A tryptophan on a β-strand, with its broad indole ring, was the most distinctive residue at the site examined here. It belonged to an ArsR family transcriptional regulator from Falsibacillus albus, the target for a nanobody that was altered one candidate at a time. All structures and outcomes were model predictions, and none was tested by experiment.

Target sequence: MDKIFKALADKTRRQLLDRLYQQNGQTLNELCGHLEMSRQAVTKHLYLLEEAGLIIVEWKGRTKVHYLNAEPIAQIYDRWLSKYDQHRVAVLQELKSSLEGEKDE

Starting nanobody: EVQLVESGGGLVQPGGSLRLSCAASDYTVSIDDMGWYRQAPGKGREFVAAIYSGGRTYYADSVKGRFTISRDNSKNTVYLQMNSLRAEDTAVYYCAAEALGEDSFDYWGQGTQVTVSS

A model of the two together, with the target as the first chain:
Amino acid sequence: MDKIFKALADKTRRQLLDRLYQQNGQTLNELCGHLEMSRQAVTKHLYLLEEAGLIIVEWKGRTKVHYLNAEPIAQIYDRWLSKYDQHRVAVLQELKSSLEGEKDE
Amino acid sequence: EVQLVESGGGLVQPGGSLRLSCAASDYTVSIDDMGWYRQAPGKGREFVAAIYSGGRTYYADSVKGRFTISRDNSKNTVYLQMNSLRAEDTAVYYCAAEALGEDSFDYWGQGTQVTVSS
């Protein structure tokens, strides 16, 4: 858990995750093309993301390819944020009921 | 350039073990990842395992729990310990290396035959 939050605390690492969300399955060269950073710096960020479980590395043929792994984020959602979604659904249901009463006016 | 020489292949019974070795030599570039691929007769070359210079390992699903990749950076040698061998593991095994900063394995050995039969 601490590795996940530490990995997410960096702007570049969040940008890398957003790129993988938009286009999953990219090589180091493809990911570097979106950043003003050296290949070595990008490699270090990808390693930290992989150690946190936020990306998965797969070898497609002879090529190393990086994929977004949503599992750690899903764990955060299930532990922390799912309660807010249930509350928001309840609030929306109460609002709907209130508005349907007003329609009789 | 990088030259890769595999050794340790052979004939083994199902359930047996083999250890493959691959020594990298004559290199003018820094080596990042090393790994193993295999090719069964009539099939394409498939990924087996890879390891960085930093020690992180990767395995194909078909070999997880049975094969272990390791590396001796002082000798630039990568090893594949193959346990619980099955007939489907029969293939020519190729050592592969990736230069630092590259996206793919570009350097390959000549291959070593592994045959699993009773």

Residues are numbered sequentially along each chain, without an antibody numbering scheme. The starting nanobody had no reliably predicted position on the target.

## Candidate 1: G101A

The G101A variant was predicted to bind more weakly than the starting design. The replacement added a methyl group to a glycine in the binder's CDR3 loop. Neither version docked convincingly, so no contact could explain the decline, and the glycine stayed.

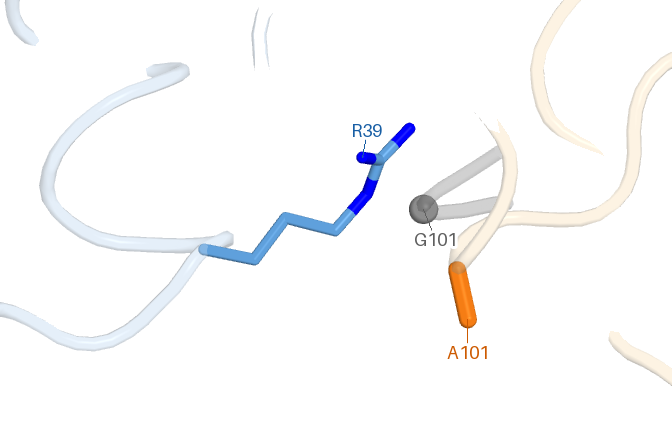
G101A near the target's R39, with the old side chain in gray, the new one in orange and the target's residues in blue. Throughout, dashed lines are the polar contacts of just the one model drawn; the text goes by what most predictions agree on, which may be fewer bonds.

## Candidate 2: R56K+G101F

By the model's reckoning, R56K+G101F was a weaker binder than the starting design. It exchanged one positive side chain for another in CDR2 and put an aromatic ring in CDR3. Placement remained uncertain, and the two effects could not be separated. Neither replacement was kept.

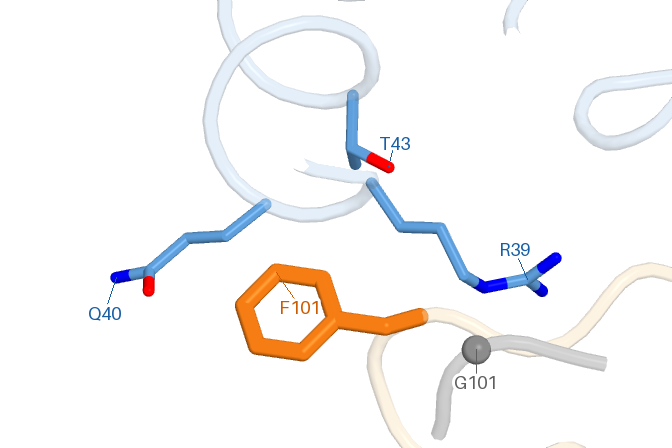
G101F with the target's R39, Q40 and T43.

## Candidate 3: Y58F+G101V

The modelled interface of Y58F+G101V was likely worse than that of the starting design. The binder lost a hydroxyl in CDR2 and gained a branched side chain in CDR3. With no dependable pose to interpret, the cause was unclear, and the starting sequence remained the best design so far.

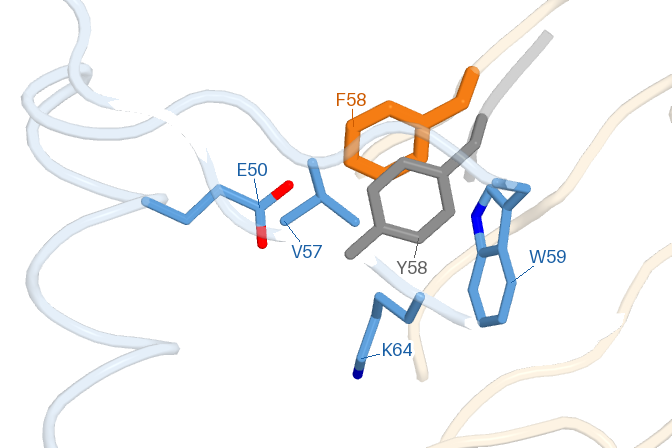
Y58F with the target's E50, V57, W59 and K64.

## Candidate 4: A99P

When A99P was introduced, the prediction was tighter binding. The nanobody now took a defined position on the target, although the new CDR3 proline made no lasting contact itself. Proline restricts backbone rotation, so it may have held the loop in a shape that suited the site. A99P was carried forward.

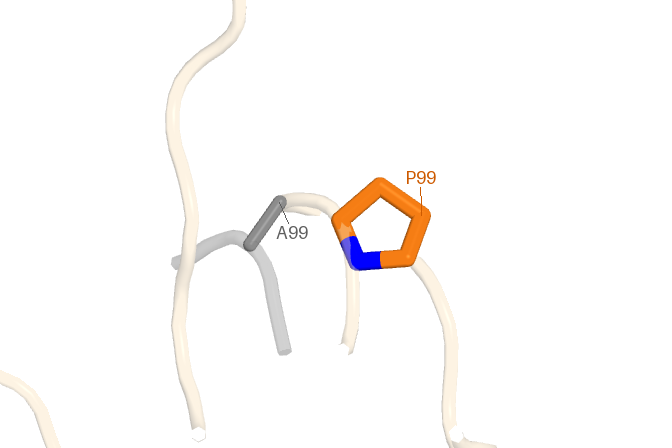
A99P, with no target residue close enough to be drawn.

## Candidate 5: G101V

Introducing G101V lowered predicted binding sharply from that of the A99P design. The backbone of the binder's G101 had formed a hydrogen bond with the target's N29, and with valine the model no longer placed the nanobody reliably. Every candidate with a side chain here had fared worse, suggesting that the loop needed glycine's small size or backbone freedom. G101 was retained.

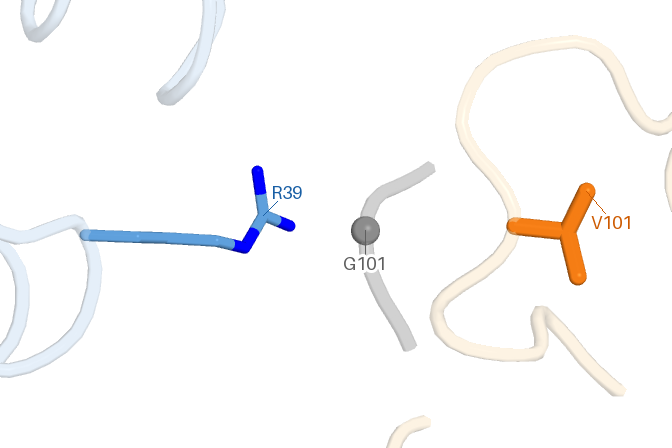
G101V near the target's R39, with the variant laid onto the earlier design's pose.

## Candidate 6: E102Y

E102Y left the nanobody a weaker predicted binder than the best design so far. This CDR3 glutamate had hydrogen-bonded to the target's R39 through its backbone. Tyrosine could in principle have done the same, yet the pose became uncertain. Its bulky ring may have been hard to accommodate in the loop, and it was dropped.

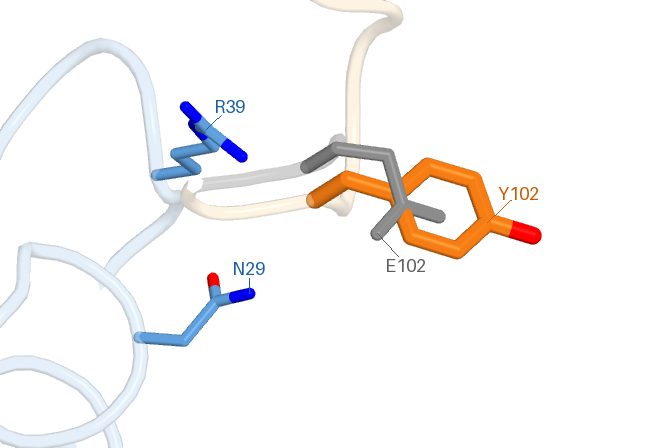
E102Y with the target's N29 and R39.

## Candidate 7: Y58F

Set against the best design so far, the Y58F variant was predicted to bind far more weakly. The binder's Y58, in CDR2, had hydrogen-bonded to the target's E50 while resting against E50, V57 and K64. Phenylalanine kept the ring but lacked the hydroxyl, and the defined pose was lost. That pointed to the hydrogen bond as an important anchor, and the tyrosine stayed.

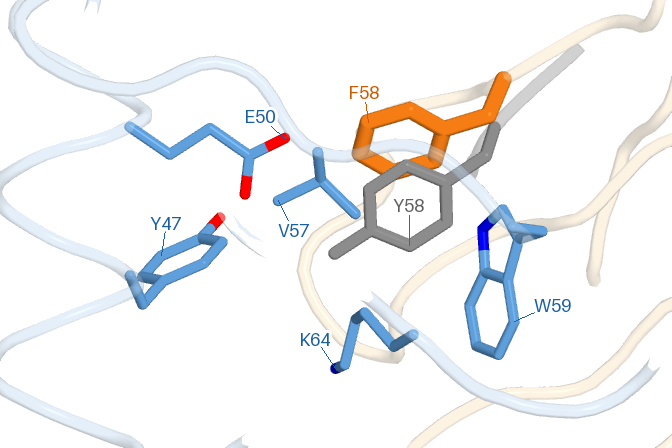
Y58F with the target's Y47, E50, V57, W59 and K64.

## Candidate 8: D106W

The model judged D106W a weaker binder than the best design so far. The CDR3 aspartate had formed a salt bridge with the target's R62, which tryptophan only grazed. The binder's S104 also lost its hydrogen bond to the target's T63, so the large ring may have disturbed the neighbouring loop. The replacement was discarded.

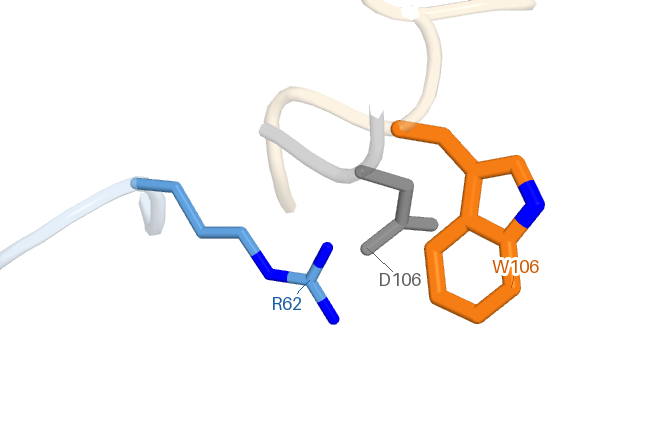
D106W with the target's R62.

## Candidate 9: A50V+R56K

The predicted interface of A50V+R56K was likely far worse than that of the best design so far. In CDR2, A50 had sat against the target's W59, while R56 had lain along the target's E50 and formed a salt bridge with it. The variant had no reliable pose. Valine may have crowded the indole, or lysine may have matched E50 less well than arginine's broad charged group. Neither could be blamed alone, and both were dropped.

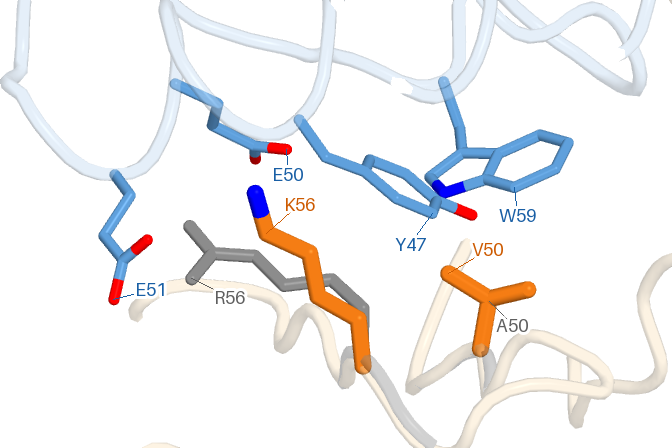
A50V+R56K with the target's Y47, E50, E51 and W59, the variant laid onto the earlier design's pose.

## Candidate 10: Y52S+E102G

With Y52S+E102G introduced, the model showed tighter binding. In CDR2, Y52 had rested on the target's T43, whereas serine just brushed the target's Y47. In CDR3, position 102 gave up its backbone hydrogen bond to the target's R39, and the glycine only skimmed L28.

Elsewhere, the binder's Y58 gained packing against the target's W59, and its D103 traded a salt bridge with R39 for a hydrogen bond to the backbone of the target's L28. The binder's S104 lost its hydrogen bond to the target's T63. Smaller side chains may have let the loops settle differently, though neither replacement could claim the credit alone. Both were carried forward.

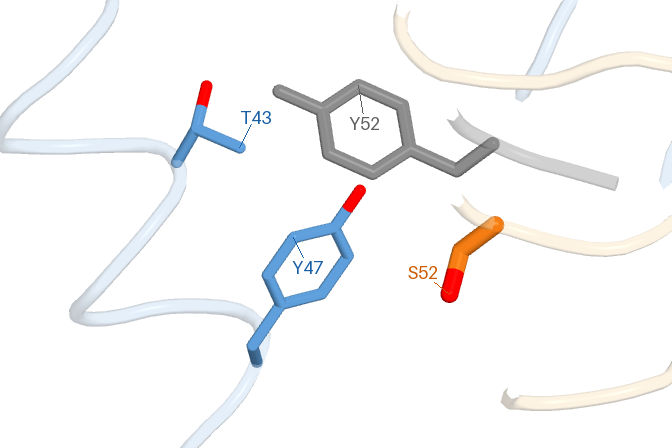
Y52S with the target's T43 and Y47.

## Candidate 11: E98K

Introducing E98K raised predicted binding greatly over the best design so far. At the base of CDR3, glutamate had made only glancing contact with the target's W59 and K64, whereas lysine lay against W59. The binder's D33 also gained packing on the target's K64, and its S104 went from packing on the target's T63 to hydrogen-bonding with it. A long, positively charged side chain can pair well with an electron-rich indole, which plausibly contributed. E98K was kept.

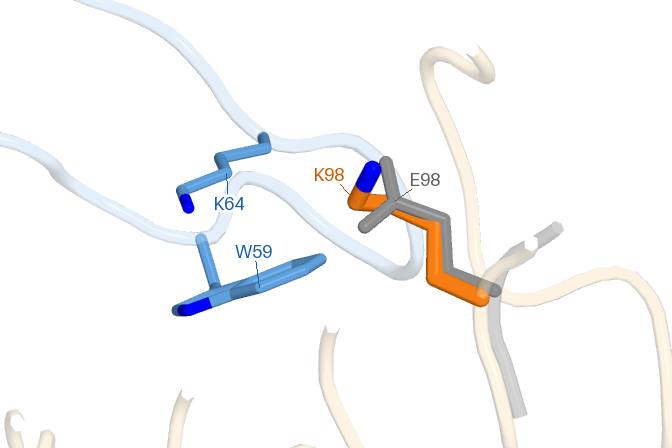
E98K with the target's W59 and K64.

## Candidate 12: D33N+K98R

D33N+K98R left the nanobody about as good a binder, in the prediction, as the best design so far. In CDR1, D33 had packed on the target's W59 and K64 and formed a salt bridge with K64. Asparagine stayed against W59 and hydrogen-bonded to the target's Y47 and K64 instead. The binder's R98 maintained contact with W59 and reached K64, bringing like charges close together. Gains and costs may have cancelled, and the pair was not adopted.

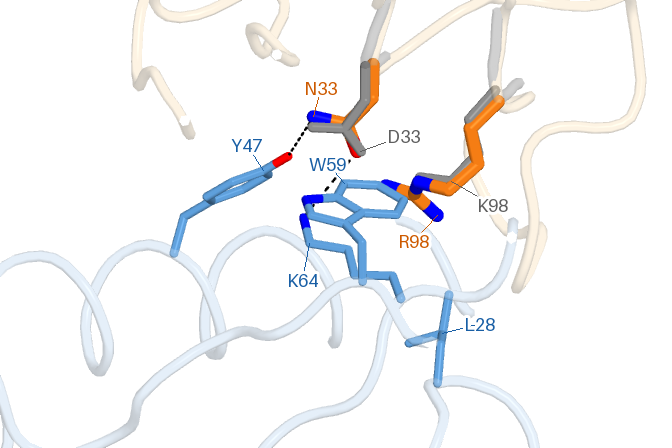
D33N+K98R with the target's L28, Y47, W59 and K64.

## Candidate 13: S30I

The S30I variant and the best design so far were predicted to bind about equally. Neither serine nor isoleucine at this CDR1 position touched the target consistently. The added hydrophobic surface apparently had nothing to lie against, and S30 remained.

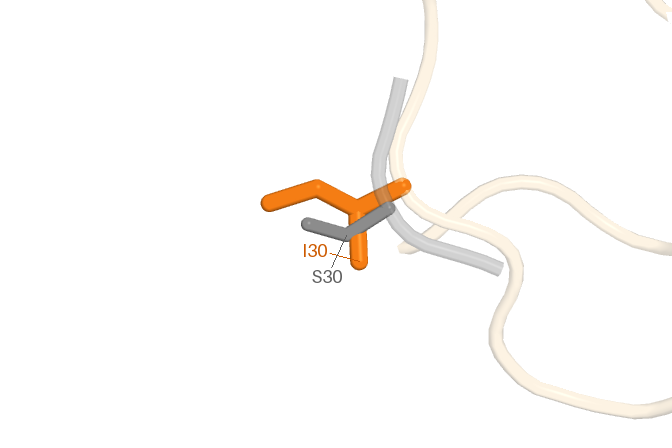
S30I, with no target residue near enough to be drawn.

## Candidate 14: D33Y

By the model's estimate, D33Y was about as good a binder as the best design so far. Like the CDR1 aspartate, tyrosine packed on the target's W59 and K64, but it offered K64 a hydrogen bond in place of the salt bridge. The binder's K98 also came to rest against K64. Together with the asparagine variant, this suggested that a polar partner for K64 sufficed, charged or not. D33 stayed.

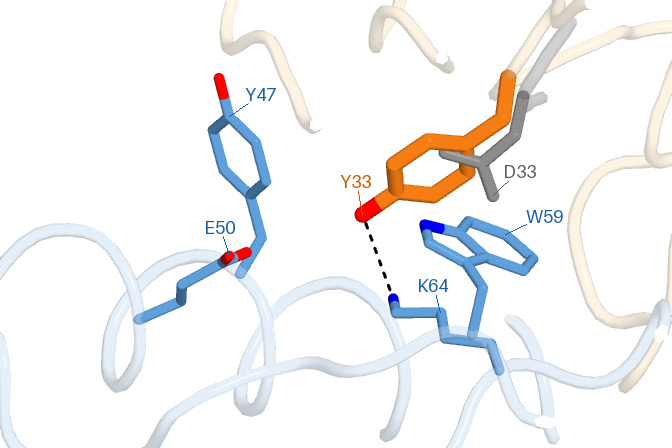
D33Y with the target's Y47, E50, W59 and K64.

## Candidate 15: S53R

The modelled interface of S53R was likely on a par with that of the best design so far. The CDR2 serine had made no persistent contact, and even the much longer arginine only grazed the target's Y47. Its charge seemed to find no partner, and it was not kept.

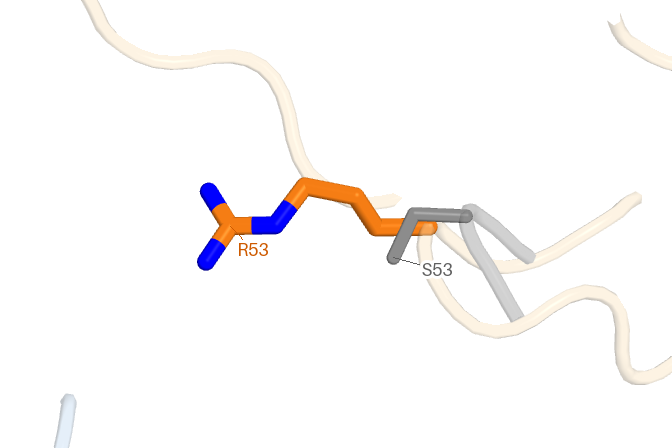
S53R, with no target residue within drawing range.

## Candidate 16: D106L

When D106L was introduced, predicted binding held about steady. Leucine gave up the CDR3 aspartate's salt bridge with the target's R62 and made no regular contact, while the binder's F105 lost a backbone hydrogen bond to R62. The salt bridge thus appeared dispensable, making bulk a likelier explanation than lost charge for the earlier D106W result, although that was tried in a different background. D106 was retained.

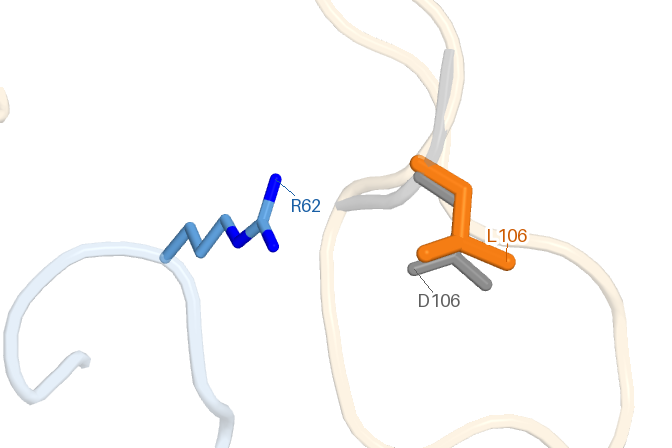
D106L with the target's R62.

## What the predictions favored

The best design overall was candidate 11, carrying Y52S+E98K+A99P+E102G. It had a confidently modelled interface and was predicted to bind far better than the start.

Final nanobody: EVQLVESGGGLVQPGGSLRLSCAASDYTVSIDDMGWYRQAPGKGREFVAAISSGGRTYYADSVKGRFTISRDNSKNTVYLQMNSLRAEDTAVYYCAAKPLGGDSFDYWGQGTQVTVSS

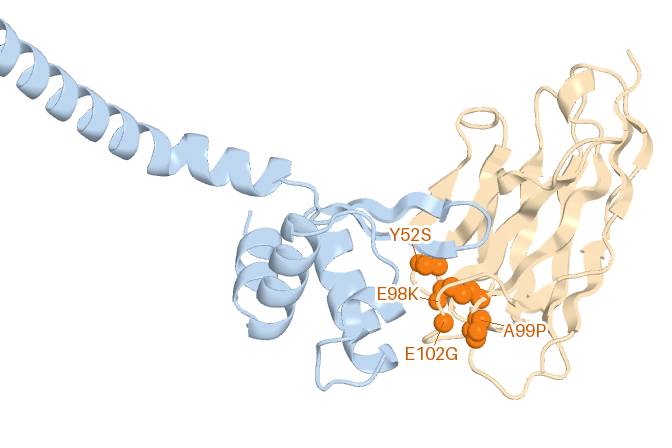
The whole final complex, with the target in pale blue, the binder in pale orange and the side chains that differ from the start as orange spheres.

The target's W59 was the hub, surrounded by the binder's D33, F47, A50, Y58, K98 and F105. The predictions favored lysine over glutamate at binder position 98, with arginine tolerated alongside D33N. Position 33 accepted charged or neutral side chains able to pack on W59 and bond to the target's K64. The target's E50 was best served by the hydroxyl of Y58 and the charge of R56, though the arginine was never replaced alone.

The target's R62 was flanked by the binder's Y37, S104, F105 and W108, none of them varied, and its salt bridge with D106 appeared optional. In CDR3, D103 hydrogen-bonded to the target's T27, L28, N29 and K64, L100 rested on the target's Q40, and the backbone of G101 bonded to the target's R39. The predictions favored proline at binder position 99, glycine at 101 and small residues at 52 and 102 together.

Larger side chains at the binder's peripheral positions 30 and 53 brought no predicted gain. The changes to avoid were a side chain at 101, a bulky aromatic at 102 or 106, the A50V+R56K pair and removal of the Y58 hydroxyl.